# Side-chain edits in a minibinder against an ascorbate-specific EIIA protein

The target is the EIIA component of an ascorbate-specific phosphotransferase system (PTS) from Anaerolineae, possibly a single domain of the full protein.

Target sequence: MQTLRDLLTEETILLQATAPDWRQAIRLGGNLLVGVGAVTPGYVDAMIRFTEEFGPYIVIAPGLALPHARPEEGVLKLGFSLVTLKTPVEFGIEYNDPVDVLFSMGAPDKEAHVEALRQVATLCANADHFRAIREAEQVGEILSLLDHFETA

The site spans helical residues such as Phe54, Leu117, Ala121 and Ala125, and loop residues such as Tyr57, Ile60, Pro62, Arg70, Tyr95 and Asn96. The binder has 66 residues, which form two helices and a C-terminal loop.

Starting design: SREERRERRRKRREFRDEFRRKLREAWREAYEEVRDNGYEPMILVLVFVRFIEDLILALLTTDLGD

Predicted starting complex, target first:
């Protein structure tokens, strides 16, 4: 199974970005996945549409979202992107707003989906790791963190 | 047919409403567990995932009449 370290690269990490709202924040991360051929543009649209229809199920902890939709909406291969925001955005939910860390993913099947969710959850459950991600200004800081996380 | 389209819309609406209800409950339950046990706030991600994993899998796999 591919890991966060395998899937996050200079092409799929965008730090300290600006977005006016949660929809554009999702598009930033989704477009990185399109750029590496992991998902189609329609999948990015689907992530927004599913969040609107079913509520922000993608917000999984204080400050943290994991944008995703169904594989048949346009997942081509397993992919991850990371976007952090200079100014956090609100999804309009009772808990966990505002969000400034978004791990977007395209998982081709439910087993890959569960594994991906667990990897992000385990990484971010450590407050020092989450703070380092939130504050990182250079891609190398993220990659070094992931190296330690996966070799530990 | 019109009847098939109407049934698909009803089924999707029913799923959406139940999903939203269960999602709110999962958040409330996860938050209360973290608070009541004095866990570090980011532990919430692990607790929440355990409560909602099946719900998210249902979203990913249920025939919604696309």

Every structure and outcome here is a computed prediction, not a laboratory measurement. Each candidate makes one edit to the best design so far and is compared with it.

## 1. Thr62 to Phe

Editing Thr62 to Phe in the binder's terminal loop leaves predicted binding about the same. Both residues hydrogen bond to target Arg70 through their backbone, which may explain why the side chain matters little. Binder Leu64 gains a contact with target Phe50, without evident benefit. The starting design is retained.

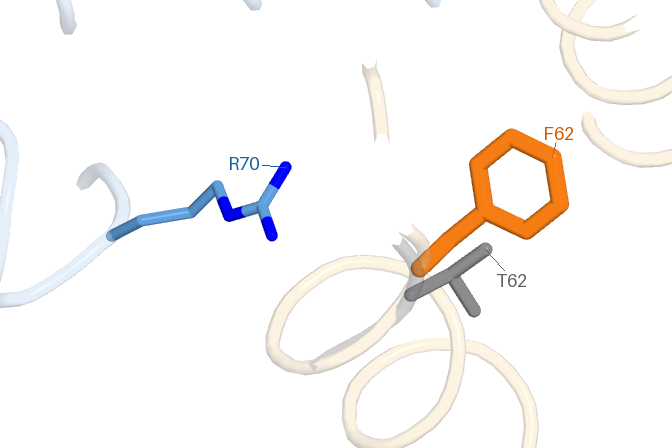
Thr62 to Phe is shown near target Arg70, with the old side chain gray, the new one orange and target residues blue. Throughout, dashed lines are the polar contacts of just the one model drawn; the text counts only contacts that most of the models share.

## 2. Phe19 to Gln

Phe19 to Gln, in the first helix, is predicted to weaken binding greatly. Phe19 rests against target Phe54 and Tyr57, forming an aromatic cluster. The candidate cannot be placed reliably on the target, so its contacts are unknown. A flexible, polar amide probably makes a poor substitute for the flat, nonpolar ring. Phe19 stays.

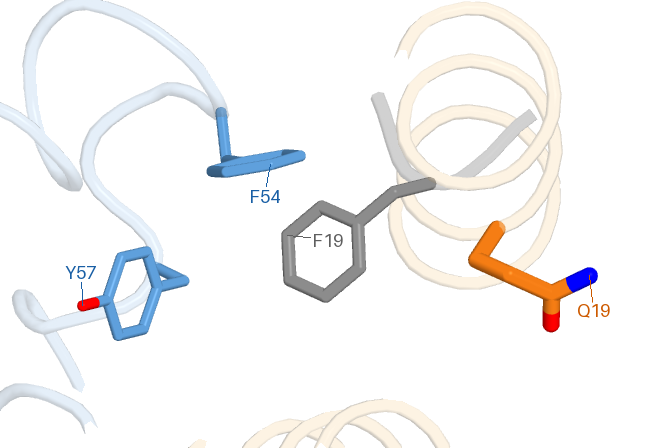
Phe19 to Gln is overlaid on the earlier pose, beside target Phe54 and Tyr57.

## 3. Phe15 to Leu

With Phe15 to Leu, one helical turn earlier, the candidate ranks far worse. The original ring touches target Phe54, and the edited binder has no dependable predicted position. Leucine is also hydrophobic, so the loss suggests that the size or shape of the ring matters here. The edit is dropped.

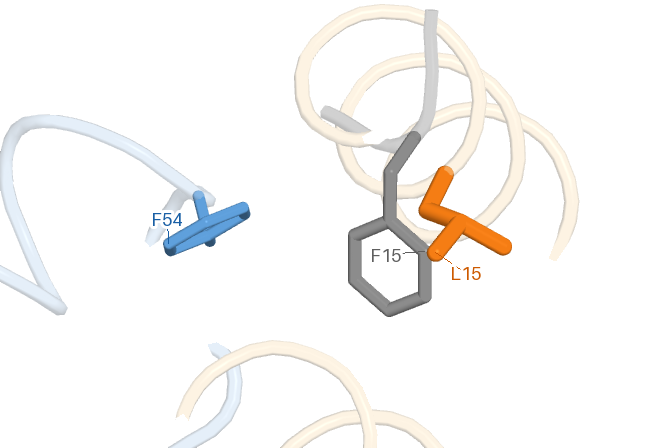
Phe15 to Leu is superimposed on the earlier pose, next to target Phe54.

## 4. Val45 to Leu

Val45 to Leu, in the second helix, gives a poorer predicted binder. Valine sits among target Ile60, Ala61, Ala121 and Ala125. Leucine keeps the first three, loses Ala125 and reaches target Leu64 and Cys124. The longer side chain may fit awkwardly in a space that suits compact valine, although the contacts do not establish this. Val45 remains.

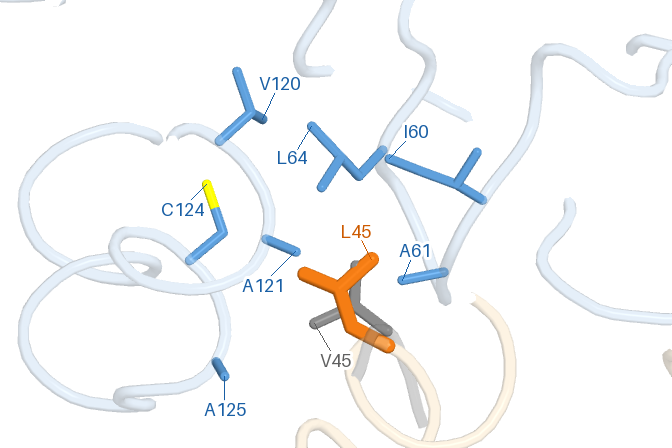
Val45 to Leu is shown among target Ile60, Ala61, Leu64, Val120, Ala121, Cys124 and Ala125.

## 5. Leu59 to Gln

The predicted effect of Leu59 to Gln, late in the second helix, is strongly negative. Leucine nestles against target Phe50, Phe54 and Tyr57, while its backbone hydrogen bonds to target Arg70. No trustworthy complex emerges with glutamine. Burying an amide among these rings would likely cost it hydrogen bonds to water with little in return. Leu59 is kept.

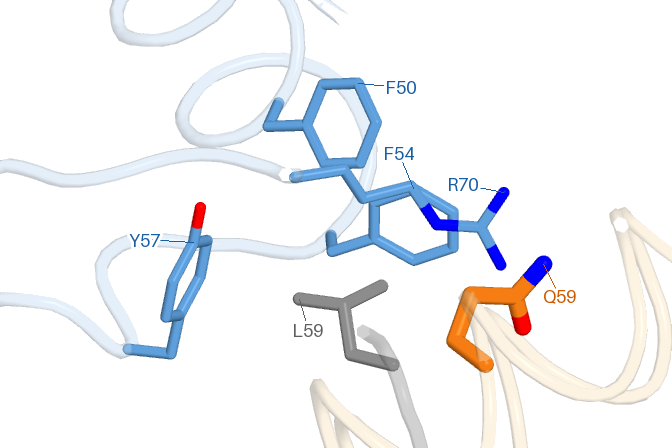
Leu59 to Gln is laid over the earlier pose, with target Phe50, Phe54, Tyr57 and Arg70.

## 6. Val49 to Pro

The candidate carrying Val49 to Pro is predicted to bind much more weakly. Valine makes a nonpolar contact with target Leu117, whereas the proline version has an uncertain placement. Proline lacks the backbone amide hydrogen that a helix needs, so it may distort the second helix and displace several interface residues at once. The edit is set aside.

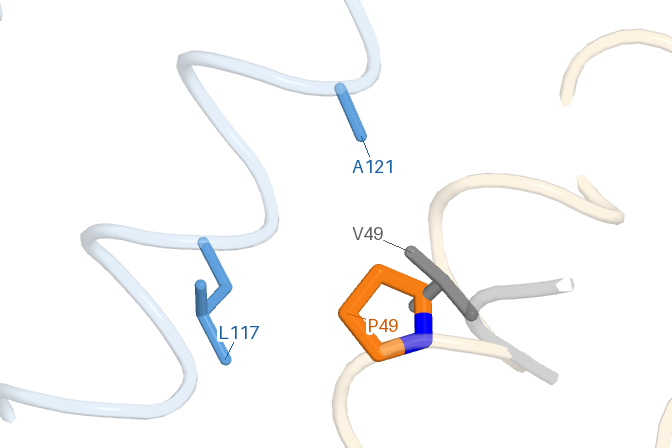
Val49 to Pro is shown near target Leu117 and Ala121.

## 7. Trp27 to Leu

Trp27 to Leu, in the first helix, ranks far worse. The broad indole ring bridges two target loops, touching Val59 and Ile60 on one and Tyr95 and Asn96 on the other. The leucine candidate settles into no reliable arrangement, plausibly because the smaller side chain cannot span that gap. Trp27 stays.

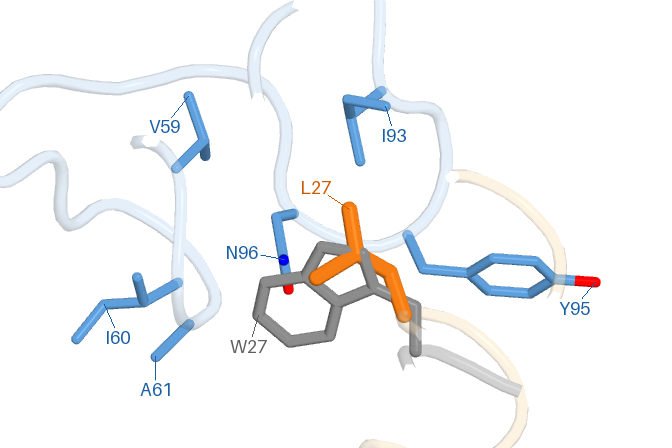
Trp27 to Leu is shown with target Val59, Ile60, Ala61, Ile93, Tyr95 and Asn96.

## 8. Met42 to Leu

Met42 to Leu, near the start of the second helix, is predicted to weaken binding severely. Methionine lies against target Ala125 and Phe130, and the prediction leaves the edited binder's position in doubt. Leucine is similar in size but branched and less flexible, so it may be harder to accommodate there. It is not adopted.

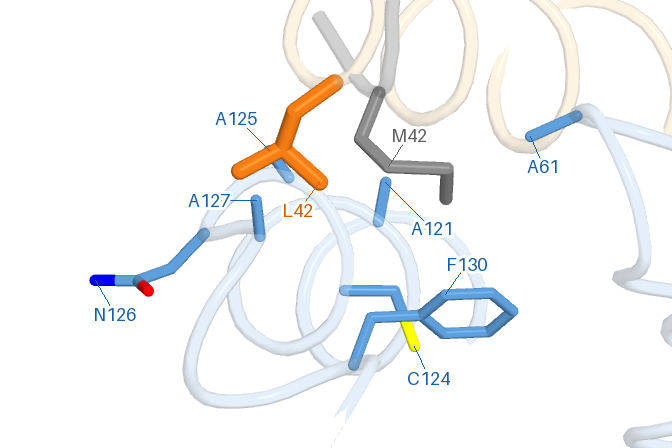
Met42 to Leu is overlaid on the earlier pose, near target Ala61, Ala121, Cys124, Ala125, Asn126, Ala127 and Phe130.

## 9. Leu23 to Asp

Leu23 to Asp, in the first helix, yields a far poorer predicted binder. Leucine covers part of target Tyr57, and the aspartate candidate cannot be positioned with confidence. A carboxylate is costly to remove from water and is probably ill suited to this aromatic surface. The starting design remains the best design so far.

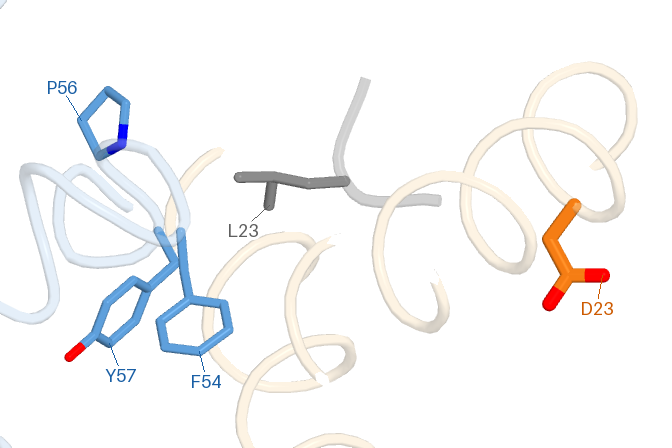
Leu23 to Asp is superimposed on the earlier pose, beside target Phe54, Pro56 and Tyr57.

## 10. Met42 to Gly

Met42 to Gly is predicted to strengthen binding. The contact with target Phe130 disappears, and glycine only grazes target Ala125, so added contacts at this position cannot explain the gain. Together with the leucine result, this suggests a cramped spot where branched bulk is harmful, flexible methionine is tolerated and no side chain is better still. This candidate becomes the best design so far.

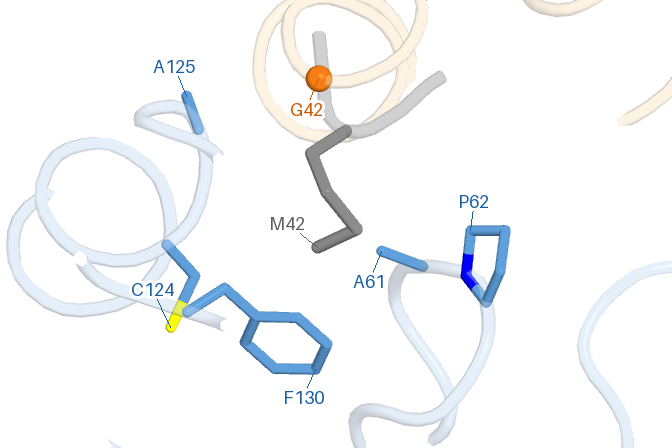
Met42 to Gly is shown with target Ala61, Pro62, Cys124, Ala125 and Phe130.

## 11. Leu64 to Phe

Binder Leu64 to Phe, in the terminal loop, ranks about level with the best design so far. Either side chain touches target Phe54 and Arg70, so the ring finds no new partner. Binder Asp66 is no longer close to the like charge of target Glu73, but this brings no clear advantage. Leucine is retained.

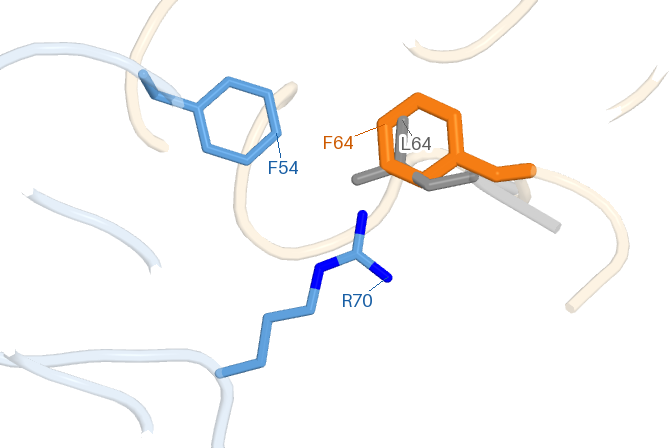
Binder Leu64 to Phe is shown beside target Phe54 and Arg70.

## 12. Leu44 to Tyr

The predicted effect of Leu44 to Tyr, in the second helix, is positive. Leucine touches only target Pro62. Tyrosine keeps that contact, extends to target Ala61 and Asn96, and forms a hydrogen bond with Asn96. A ring with a polar tip appears well matched to this mixed loop surface, though the contributions of packing and hydrogen bonding cannot be separated. The best design so far now carries Gly42 and Tyr44.

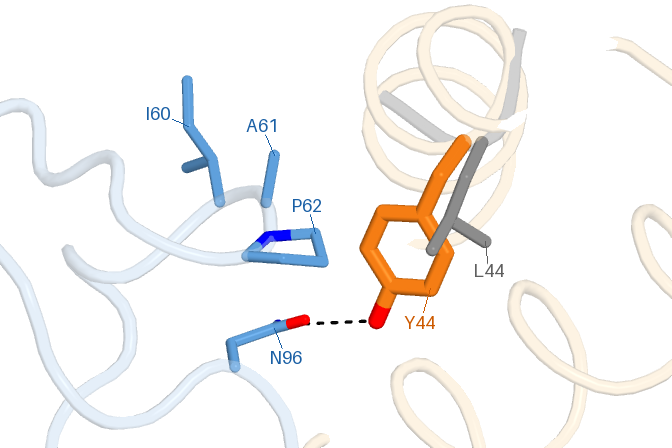
Leu44 to Tyr is shown with target Ile60, Ala61, Pro62 and Asn96.

## 13. Glu53 to Lys

Binder Glu53 to Lys, in the second helix, makes little difference to predicted binding. In the best design so far, the glutamate forms a salt bridge with target Arg118. Lysine gives this up and leans on target Leu117.

Elsewhere, binder Val45 gains target Cys124, and binder Phe48 gains target Ala61 and Pro62. Binder Tyr44 loses its contacts with Ala61 and Asn96, including the hydrogen bond. These gains and losses may roughly cancel. The glutamate is kept.

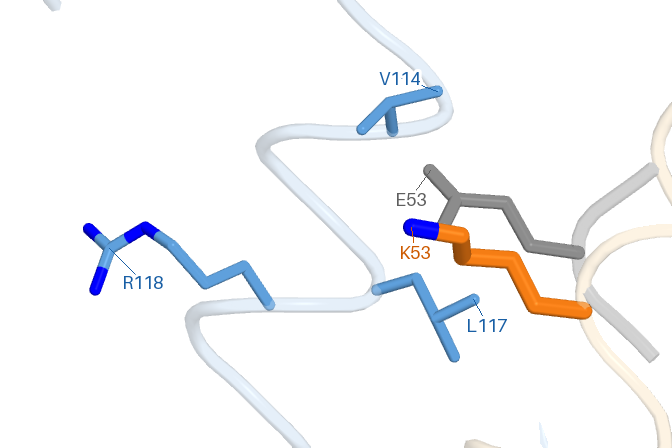
Binder Glu53 to Lys is shown near target Val114, Leu117 and Arg118.

## 14. Phe19 to Thr

With Phe19 to Thr, the design is predicted to bind far more weakly. Threonine still touches target Phe54 but no longer reaches Tyr57. Binder Arg20 also loses its contact with target Phe54, and binder Leu59 its contact with target Phe50. As with glutamine, a smaller, more polar residue seems unable to hold the aromatic cluster together. The edit is not carried forward.

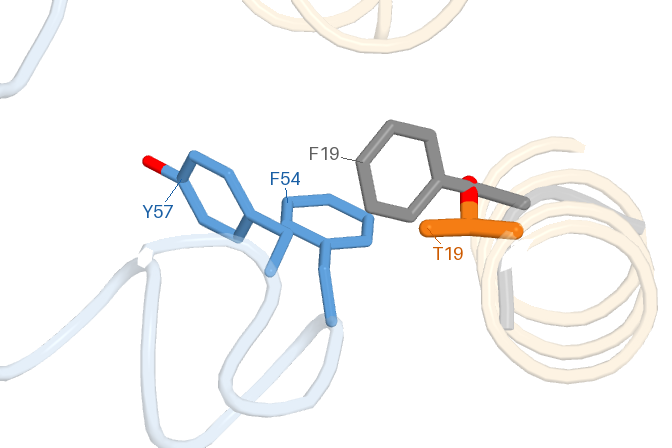
Phe19 to Thr is shown beside target Phe54 and Tyr57.

## 15. Val45 to Leu

Val45 to Leu, this time alongside Gly42 and Tyr44, ranks far worse. Leucine retains valine's contacts with target Ile60, Ala61, Ala121 and Ala125, and adds target Leu64 and Cys124. Because Ala125 is kept here, losing it cannot account for both leucine results. Crowding fits both, as an inference: a side chain can touch more neighbors while fitting them less well. Valine again stays.

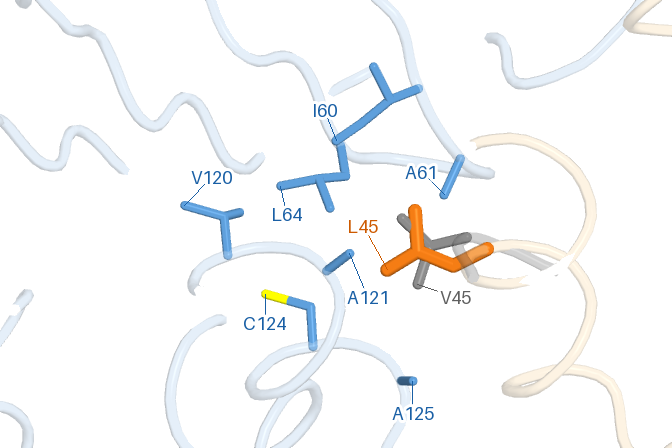
Val45 to Leu is drawn with target Ile60, Ala61, Leu64, Val120, Ala121, Cys124 and Ala125.

## 16. Leu23 to Glu

Leu23 to Glu has a large negative predicted effect. Glutamate still touches target Tyr57 and adds a hydrogen bond to its backbone. However, binder Arg20 loses its hydrogen bonds to the backbone of target Glu52 and Glu53. Binder Trp27 trades target Pro56 for Ile60, and binder Phe48 gains target Ala61.

Taken with the aspartate result, this suggests that a negative charge is a poor replacement for nonpolar cover on Tyr57, even when it finds a hydrogen bond. Leu23 is retained.

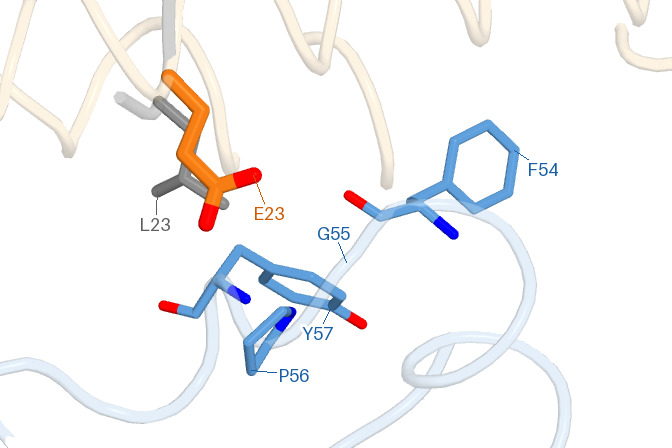
Leu23 to Glu is shown with target Phe54, Gly55, Pro56 and Tyr57.

## The final design

The best design overall is candidate 12, which combines Met42 to Gly with Leu44 to Tyr. It is a far better predicted binder than the starting design, and its interface is modelled with confidence.

Final design: SREERRERRRKRREFRDEFRRKLREAWREAYEEVRDNGYEPGIYVLVFVRFIEDLILALLTTDLGD

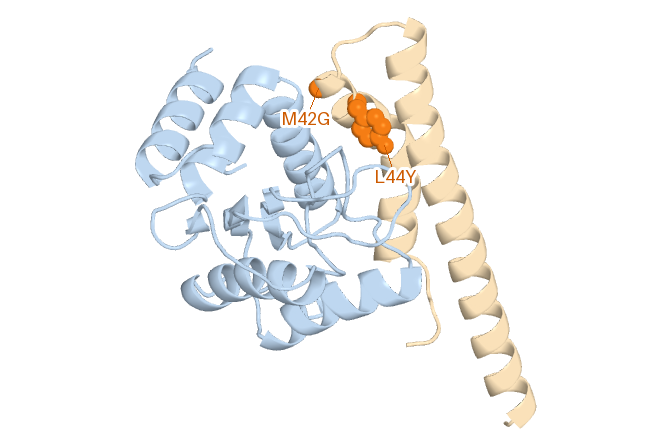
The final complex has the target in pale blue, the binder in pale orange and the side chains that differ from the start as orange spheres.

## What the target wants from a binder

The predictions favor nonpolar cover over target Phe50, Phe54 and Tyr57, supplied by aromatic rings at binder positions 15 and 19 and leucines at 23 and 59. They also favor a large ring at binder position 27, where tryptophan meets target Pro56, Ile93 and Tyr95 in the final design.

Along the binder's second helix, the preferred residues are glycine at 42, tyrosine at 44 to reach target Asn96, compact valine at 45, and valine at 49 against target Leu117. Binder positions 53, 62 and 64 each tolerate the one alternative tried. Salt bridges from binder Arg12 to target Glu53 and from binder Asp66 to target Arg70 are present but untested.

The predictions argue against polar or acidic side chains on the aromatic patch, leucine in place of the rings at 15 and 27, leucine at 42 or 45, and proline within the second helix. Overall, they favor a side chain that fits its site over one that simply makes more contacts.